A single glutamate is the only charged residue in this otherwise mostly greasy site, and a binder that settles here meets its negative charge alongside a run of leucines and isoleucines. The target is 7-carboxy-7-deazaguanine synthase from unclassified Alphaproteobacteria, an enzyme of the pathway that makes 7-deazaguanine compounds such as queuosine; the chain modelled may be only one domain of it. Nobody has measured binding here: the structures and the effects of every mutation are computed by a structure prediction model.

Target sequence: MLGRNQIREVIQEDTGVFQIKSIVASFKGDEPYCGAPAIFVNFGGCNLACNFCDTDFEDFIDMKNDEIIQKINGLSLNNQGKRVRNLVVLTGGEPLRQPISHLCNLIVDQGFAVLIETNGTIFRNISPKCEILISPKNTGSGYSFIRDDLLRRAIAIKFVISKSHPLYQKVPDIGQSRYNTKVYLQPMDEFDIIKNLNNLQYILEIAEETGYYYNIQTQKIIGLS

Starting binder, a 90-residue minibinder: MSEELKRLVELLKKNGNPSELLKEAVDFLLKMVEGDDVDPDDVEAALEELRRILKDNKIKPENRQVVKQIITILERVLQVLRKRKKKKKS

Predicted complex (target, then binder):
Amino acid sequence: MLGRNQIREVIQEDTGVFQIKSIVASFKGDEPYCGAPAIFVNFGGCNLACNFCDTDFEDFIDMKNDEIIQKINGLSLNNQGKRVRNLVVLTGGEPLRQPISHLCNLIVDQGFAVLIETNGTIFRNISPKCEILISPKNTGSGYSFIRDDLLRRAIAIKFVISKSHPLYQKVPDIGQSRYNTKVYLQPMDEFDIIKNLNNLQYILEIAEETGYYYNIQTQKIIGLS
Amino acid sequence: MSEELKRLVELLKKNGNPSELLKEAVDFLLKMVEGDDVDPDDVEAALEELRRILKDNKIKPENRQVVKQIITILERVLQVLRKRKKKKKS
């Protein structure tokens, strides 16, 4: 299902209503915070179209601030009413396509740690208490420029790498070296065990040459379909 | 368990350098899967052994995460090999 997502415009006004694909409790399957129990808020739509996106973000609904907070709080609890999930991951399409600054404050005010996974192309005035992971997108003509104001505060940048795909073979320097940003290399899931192992072998070679970190998505190992 | 898989298990028990261990294990697993003659029962035996040495705390602490990652890859390999075996019987 690669490259199916439509380009969606950046939403300017905060009406308190957001386009949400899903809100689910799970474990963080990759770095940072691999193994952490978390709540994933998957935002609908992306401002970029990339040739190899592994997820569909087009089937979303509208949710108000209080509905999102109520869902997060509910999912944070085990069946005994104890809070066992303290990390909220804002991800999905492109969270910063939507004006989430106030929503982030509300989530922080509930006592959660917040990680935002973004393509890095849109600025929002996000609480310094939130952490940012940048996953740059390649739209067929190269990687999009990443905003300097996001790079300065990002805890890491993540590149998806494929040995055989020319658009994803090389790790670009799109500004991360300026701030000595931690770089994660993630092997592309091409839905073939040999290709996937070749990609993993390849990123380990790159990591040895560069000092970058490898990142394996444990949640994607389980199934083919 | 094949001699190749026995060597992988011994590698995972003894190596003290996590990055080298992962690289060597992945190189080994890739060659094994490309060979196309891996018996799923041998992979399952290797998985049982690796789970046992993790439970018995026989892995150096710095390598425990790498061993867990290799177990996950082997579980995926086992799924693929079992699909191949069912396909040949049809």

The glutamate is the target's E208. It sits at one end of a helical stretch that also offers I193, I194, L197, L200, Q201 and L204; beyond it, Y214, I216, T218, Q219, I221 and I222 complete the site. The binder meets this surface with two helices. From helix 2, L22, V26, L30 and V33 lie against the target's leucines and isoleucines, K23 forms a salt bridge with E208, and D27 hydrogen-bonds to Q201. From helix 4, Q69 reaches Y214 and I216, T72 meets I221, and R76, V77 and V80 gather around I193. Each mutant below is compared with the template, meaning the best design so far.

The first mutant is S19L/I73M, and its predicted affinity rises above the template's, so it becomes the new template. The binder's S19, on helix 2, has no steady contact with the target, whereas L19 covers L204, E208 and Y214. On helix 4, I73 only grazes L197 and L200, and M73 rests more firmly on L200. Replacing a small polar serine with leucine adds nonpolar surface against a largely nonpolar patch, which probably helps, though the pair can't be split.

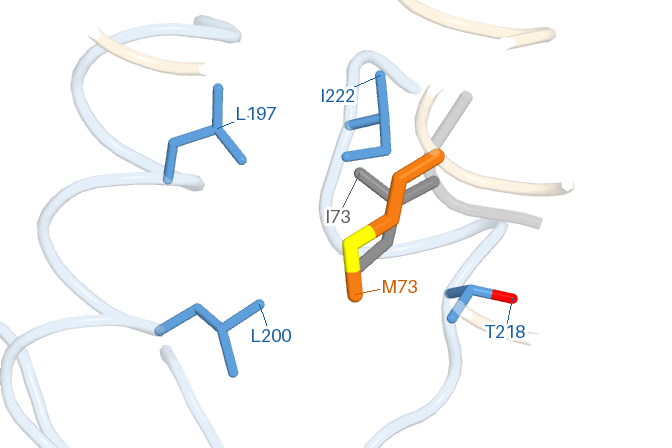
Close-up of I73M near the target's L197, L200, T218 and I222, with the old side chain in gray, the new one in orange and the target's residues in blue. In every panel, a dashed line is a polar contact in that particular model; a bond that most other predictions lack is treated as absent in the text.

E20H/L29V is worth a look, because it is predicted to impair binding to the target; the template stays. Position 20 has no steady target contact with either residue. L29 and V29 both touch the target's L197, but valine is shorter and probably covers it less well. Binder V80 also loses its contact with I193.

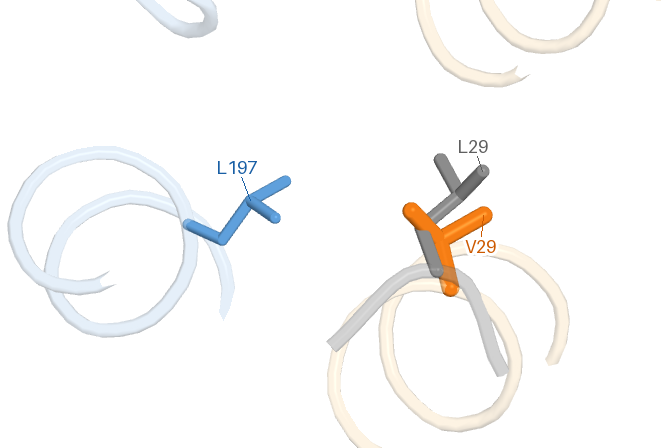
Close-up of L29V beside the target's L197.

With L30Y/V33I, predicted binding worsens by a large margin, and the template is kept. The binder's L30 touches L197, N198 and Q201; Y30 keeps the first two and loses Q201. V33 spans I193 and I194, while I33 holds only I193, and neighboring L29 comes away from L197. The bulkier side chains probably fit this stretch less well, but the two mutations can't be judged separately.

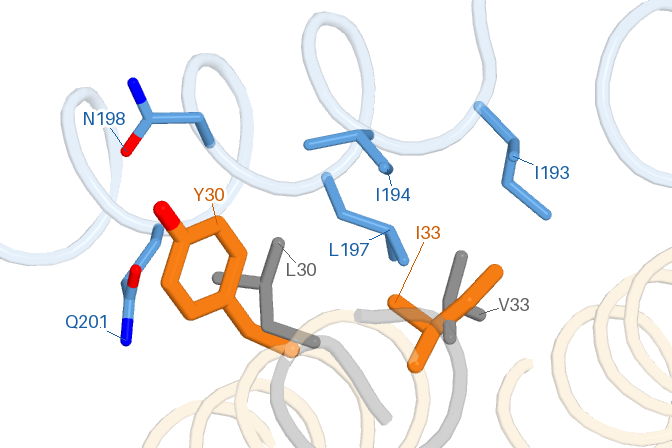
Close-up of L30Y and V33I with the target's I193, I194, L197, N198 and Q201.

For the L19A/L22R mutant, the predicted affinity goes down, and far down; the template is unchanged. In the template, L19 covers L204, E208 and Y214, and L22 covers L204 and Y214. In the mutant the model can't place either new side chain dependably against the target, so there are no contacts to compare. Presumably, trimming one leucine to alanine and putting a charge in place of the other removes much of the grip at this end of the site.

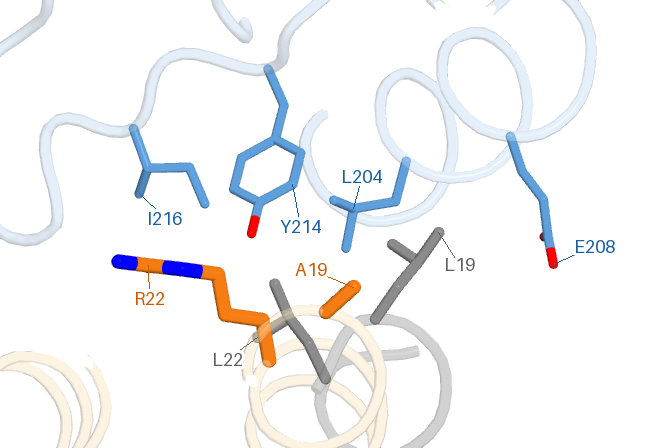
Close-up of L19A and L22R with the target's L204, E208, Y214 and I216.

The complex formed by the target and the binder bearing K23Q/Q69F is likely much looser than with the template, which carries on. Q23 still touches L204 but gives up the salt bridge with E208, and L19 loses E208 too. On helix 4, Q69 only brushes I216 and T218, while F69 lies against L200, I216 and I221. So the phenylalanine gains contacts and the mutant still falls; losing the positive charge opposite E208 is a plausible cause, not a proven one.

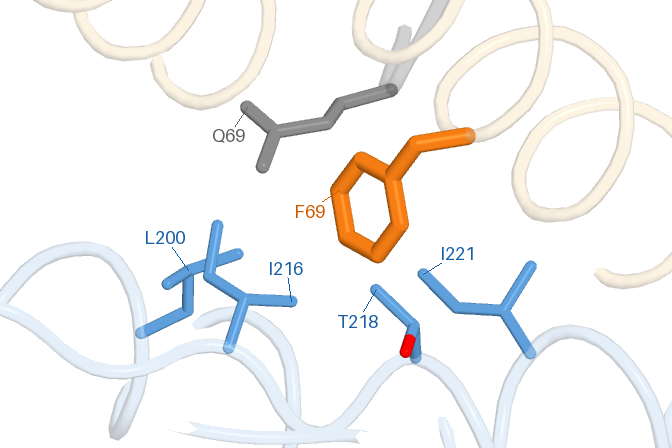
Close-up of Q69F with the target's L200, I216, T218 and I221.

D27Y/R76L vs. the template: predicted to be equivalent, so the template stays. D27 hydrogen-bonds to the target's Q201, and Y27 barely reaches it. R76 touches I222, whereas L76 covers Q219, I222 and L224. A lost polar contact and a gained nonpolar one may offset each other, but the pair doesn't show how much either weighs.

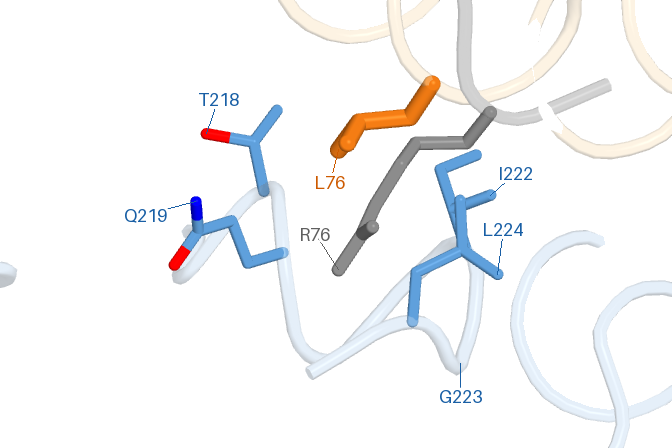
Close-up of R76L with the target's T218, Q219, I222, G223 and L224.

The Q69S/V77W variant's affinity is predicted to sink below the template's, and the template is retained. Both Q69 and the smaller S69 have only slight contact with the target. W77 gains a firmer hold on I193 than V77 has, yet V80 loses that same isoleucine and L30 loses Q201. The large ring of tryptophan may crowd its neighbors, so that one contact is bought with others.

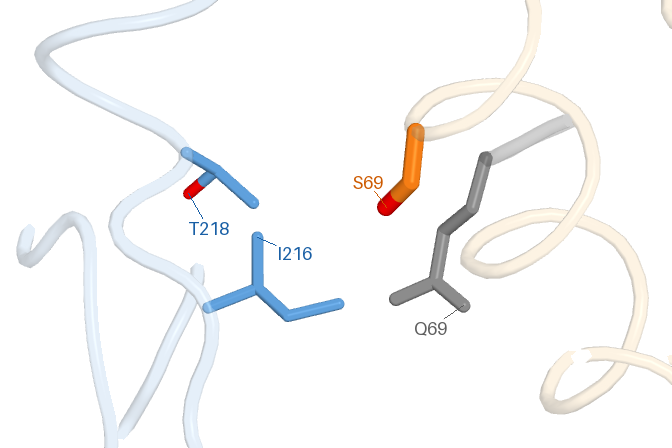
Close-up of Q69S with the target's I216 and T218.

K23E/R76Q is worth a look, because it is predicted to impair binding; the template doesn't change. K23 pairs its positive charge with E208. E23 still touches L204 but places a second negative charge near E208, and like charges repel, which is the likeliest reason for the drop. Q76 loses the contact with I222 and only grazes I193, so it may contribute as well.

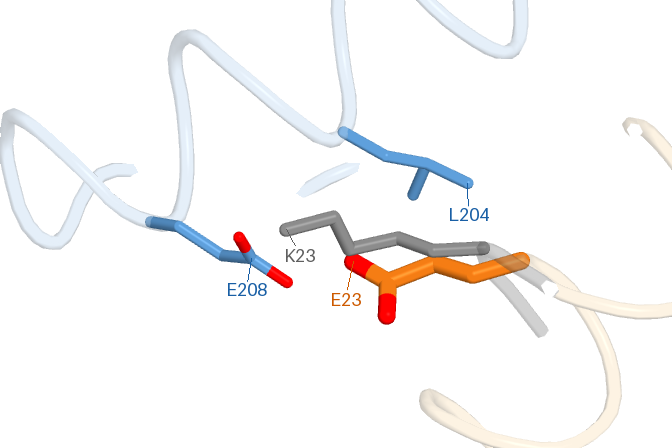
Close-up of K23E with the target's L204 and E208.

With L22M/N57G, predicted binding improves, and this mutant becomes the new template. L22 touches L204 and Y214, while M22 keeps only L204. Position 57 lies in a loop of the binder and has no steady target contact before or after. The contacts therefore don't explain the gain; they show only that a flexible, nonpolar methionine is accepted at position 22.

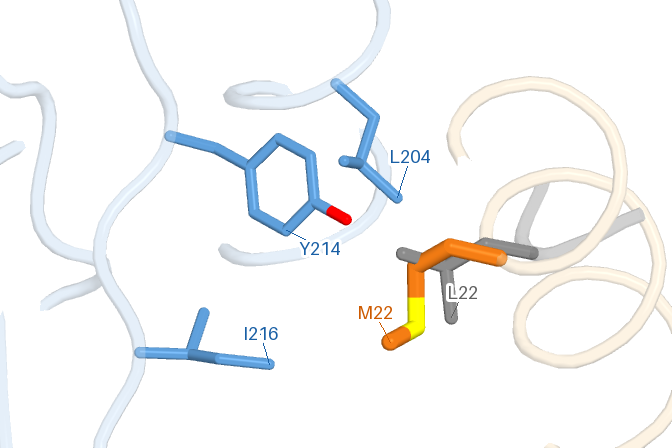
Close-up of L22M with the target's L204, Y214 and I216.

For the L29E/M73R mutant, the predicted affinity goes down by a wide margin, leaving the template in place. E29 still lies against L197, as L29 does, and R73 grazes L197, L200 and I221 where M73 grazes L200 and I221. The contacts look nearly intact, but their character changes: two charged side chains now face leucine and isoleucine, which give a charge nothing to pair with. That is probably the cost.

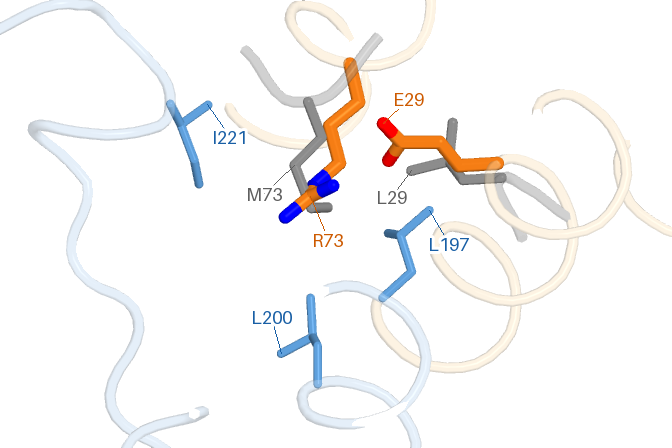
Close-up of L29E and M73R with the target's L197, L200 and I221.

The complex formed by the target and the binder bearing L29M/R76L is likely tighter than with the template, and this mutant takes over as the template. M29 keeps the contact with L197. R76 has no steady contact here, while L76 settles on Q219; nearby, V77 gains I193 and V80 gains I222, though L30 gives up N198. Swapping an idle charged side chain for a nonpolar one probably helps on helix 4, but M29 may share in the gain.

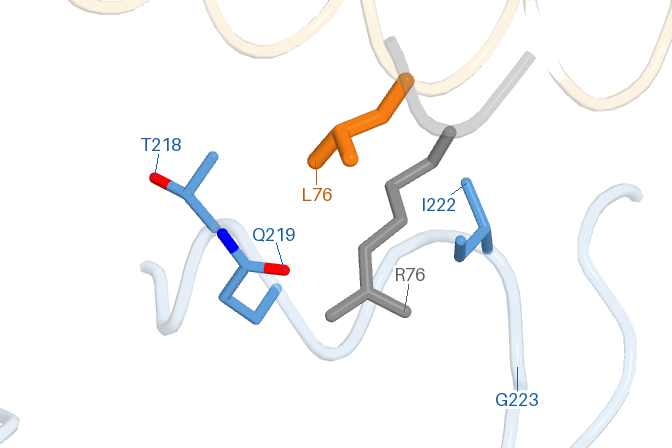
Close-up of R76L with the target's T218, Q219, I222 and G223.

E20L/D27N vs. the template: equivalent, by prediction, so the template stays. Position 20 again makes no steady target contact, even as leucine. N27 keeps the hydrogen bond to Q201 that D27 makes. Since Q201 is uncharged, the negative charge of D27 is probably not essential. L76 does lose Q219, without a visible penalty.

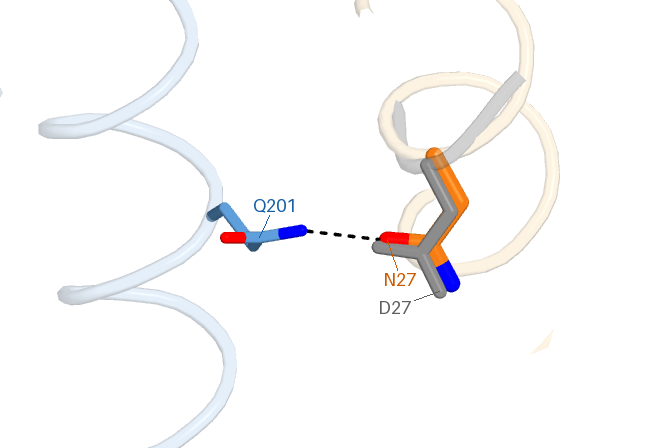
Close-up of D27N with the target's Q201.

The K23Q/L30A variant's affinity is predicted to sink far below the template's, which is retained. Q23 keeps L204 but loses the salt bridge with E208. L30 covers L197 and Q201, while A30 barely touches L197, and M29 also lets go of that leucine. A charge pair and a good deal of nonpolar surface disappear together, and probably both matter.

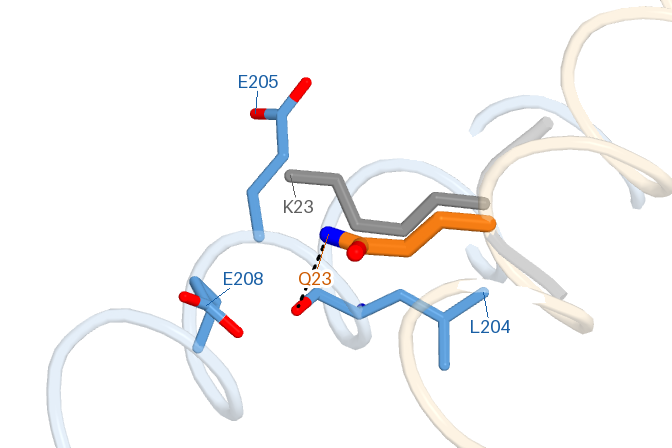
Close-up of K23Q with the target's L204, E205 and E208.

E20N/M73K is worth a look, because it is predicted to impair binding severely; the template is kept. Position 20 still has no steady contact with the target. M73 lies on T218 and I221, whereas K73 only grazes L200, and the whole binder shifts on the surface, with V26, L76 and V77 each losing a contact. A positive charge in this mostly nonpolar spot, with no negative partner, is the likely cause.

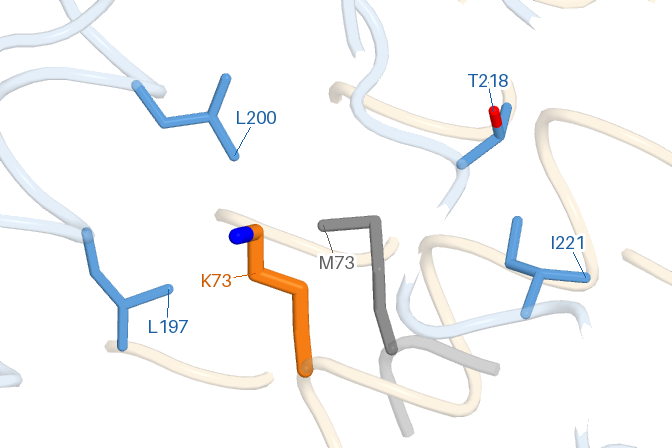
Close-up of M73K with the target's L197, L200, T218 and I221.

With Q69M/M73N, predicted binding worsens greatly, and the template remains. Q69 brushes Y214, I216 and T218, while M69 rests on I221. N73, in turn, gives up T218 and I221 and barely touches I193 and L197. V26 loses L204 and V33 loses I193. The polar, shorter asparagine probably suits this spot poorly, and the contact gained by M69 doesn't make up for it.

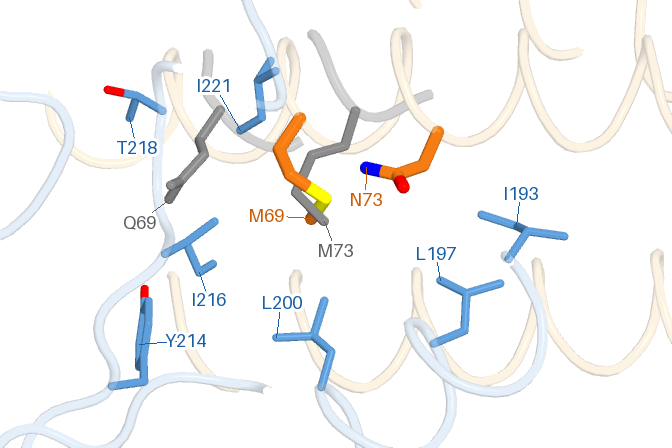
Close-up of Q69M and M73N with the target's I193, L197, L200, Y214, I216, T218 and I221.

For the V33I/V80A mutant, the predicted affinity goes down, and the template holds. V33 touches I193 and I194, and I33 keeps only I194. V80 covers I193 and I222, while A80 barely touches I193, and V77 loses that residue too. The smaller alanine probably leaves I193 less covered, though V33I may add to the loss.

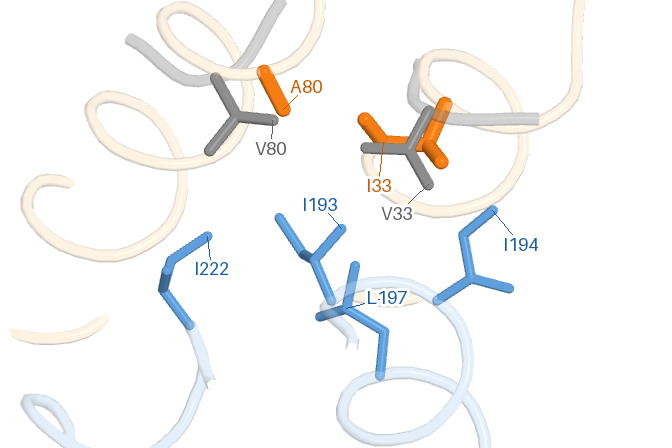
Close-up of V33I and V80A with the target's I193, I194, L197 and I222.

The overall best is therefore the template that arose from L29M/R76L. It differs from the starting binder by S19L, L22M, L29M, N57G, I73M and R76L, and its predicted affinity is far higher than the start's.

Final binder: MSEELKRLVELLKKNGNPLELMKEAVDFMLKMVEGDDVDPDDVEAALEELRRILKDGKIKPENRQVVKQIITMLELVLQVLRKRKKKKKS

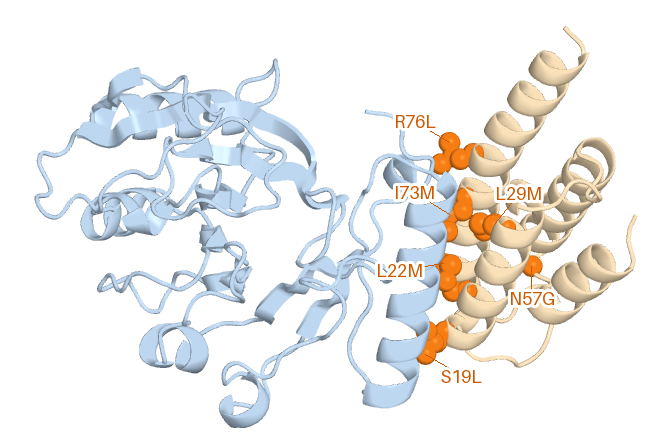
The whole final complex, with the target in pale blue, the binder in pale orange and the side chains that differ from the start as orange spheres.

What this target wants, as far as the predictions go, is a nonpolar face on two helices with one well-placed positive charge. On helix 2, positions 19, 22, 29 and 30 favor leucine or methionine against L197, L204 and their neighbors; alanine, arginine, glutamate, valine or tyrosine there each appears in a mutant that is predicted to fall. Position 23 favors lysine opposite E208, since every mutant with glutamine or glutamate there is predicted to be weaker. Position 27 looks forgiving, and position 33 is best left as valine. On helix 4, position 73 favors methionine over arginine, lysine or asparagine. Leucine is acceptable at 76 and perhaps helpful, with one predicted gain and one predicted tie, while 77 and 80 do well as the valines that cover I193 and I222. Position 69 is best left as glutamine, though extra contacts there look tempting. Because the mutations always came in pairs, most of these preferences are shared evidence rather than isolated proof. The predictions favor keeping charges away from the leucines and isoleucines, keeping the side chains that cover them at full size, and not taking a new contact alone as a sign of tighter predicted binding.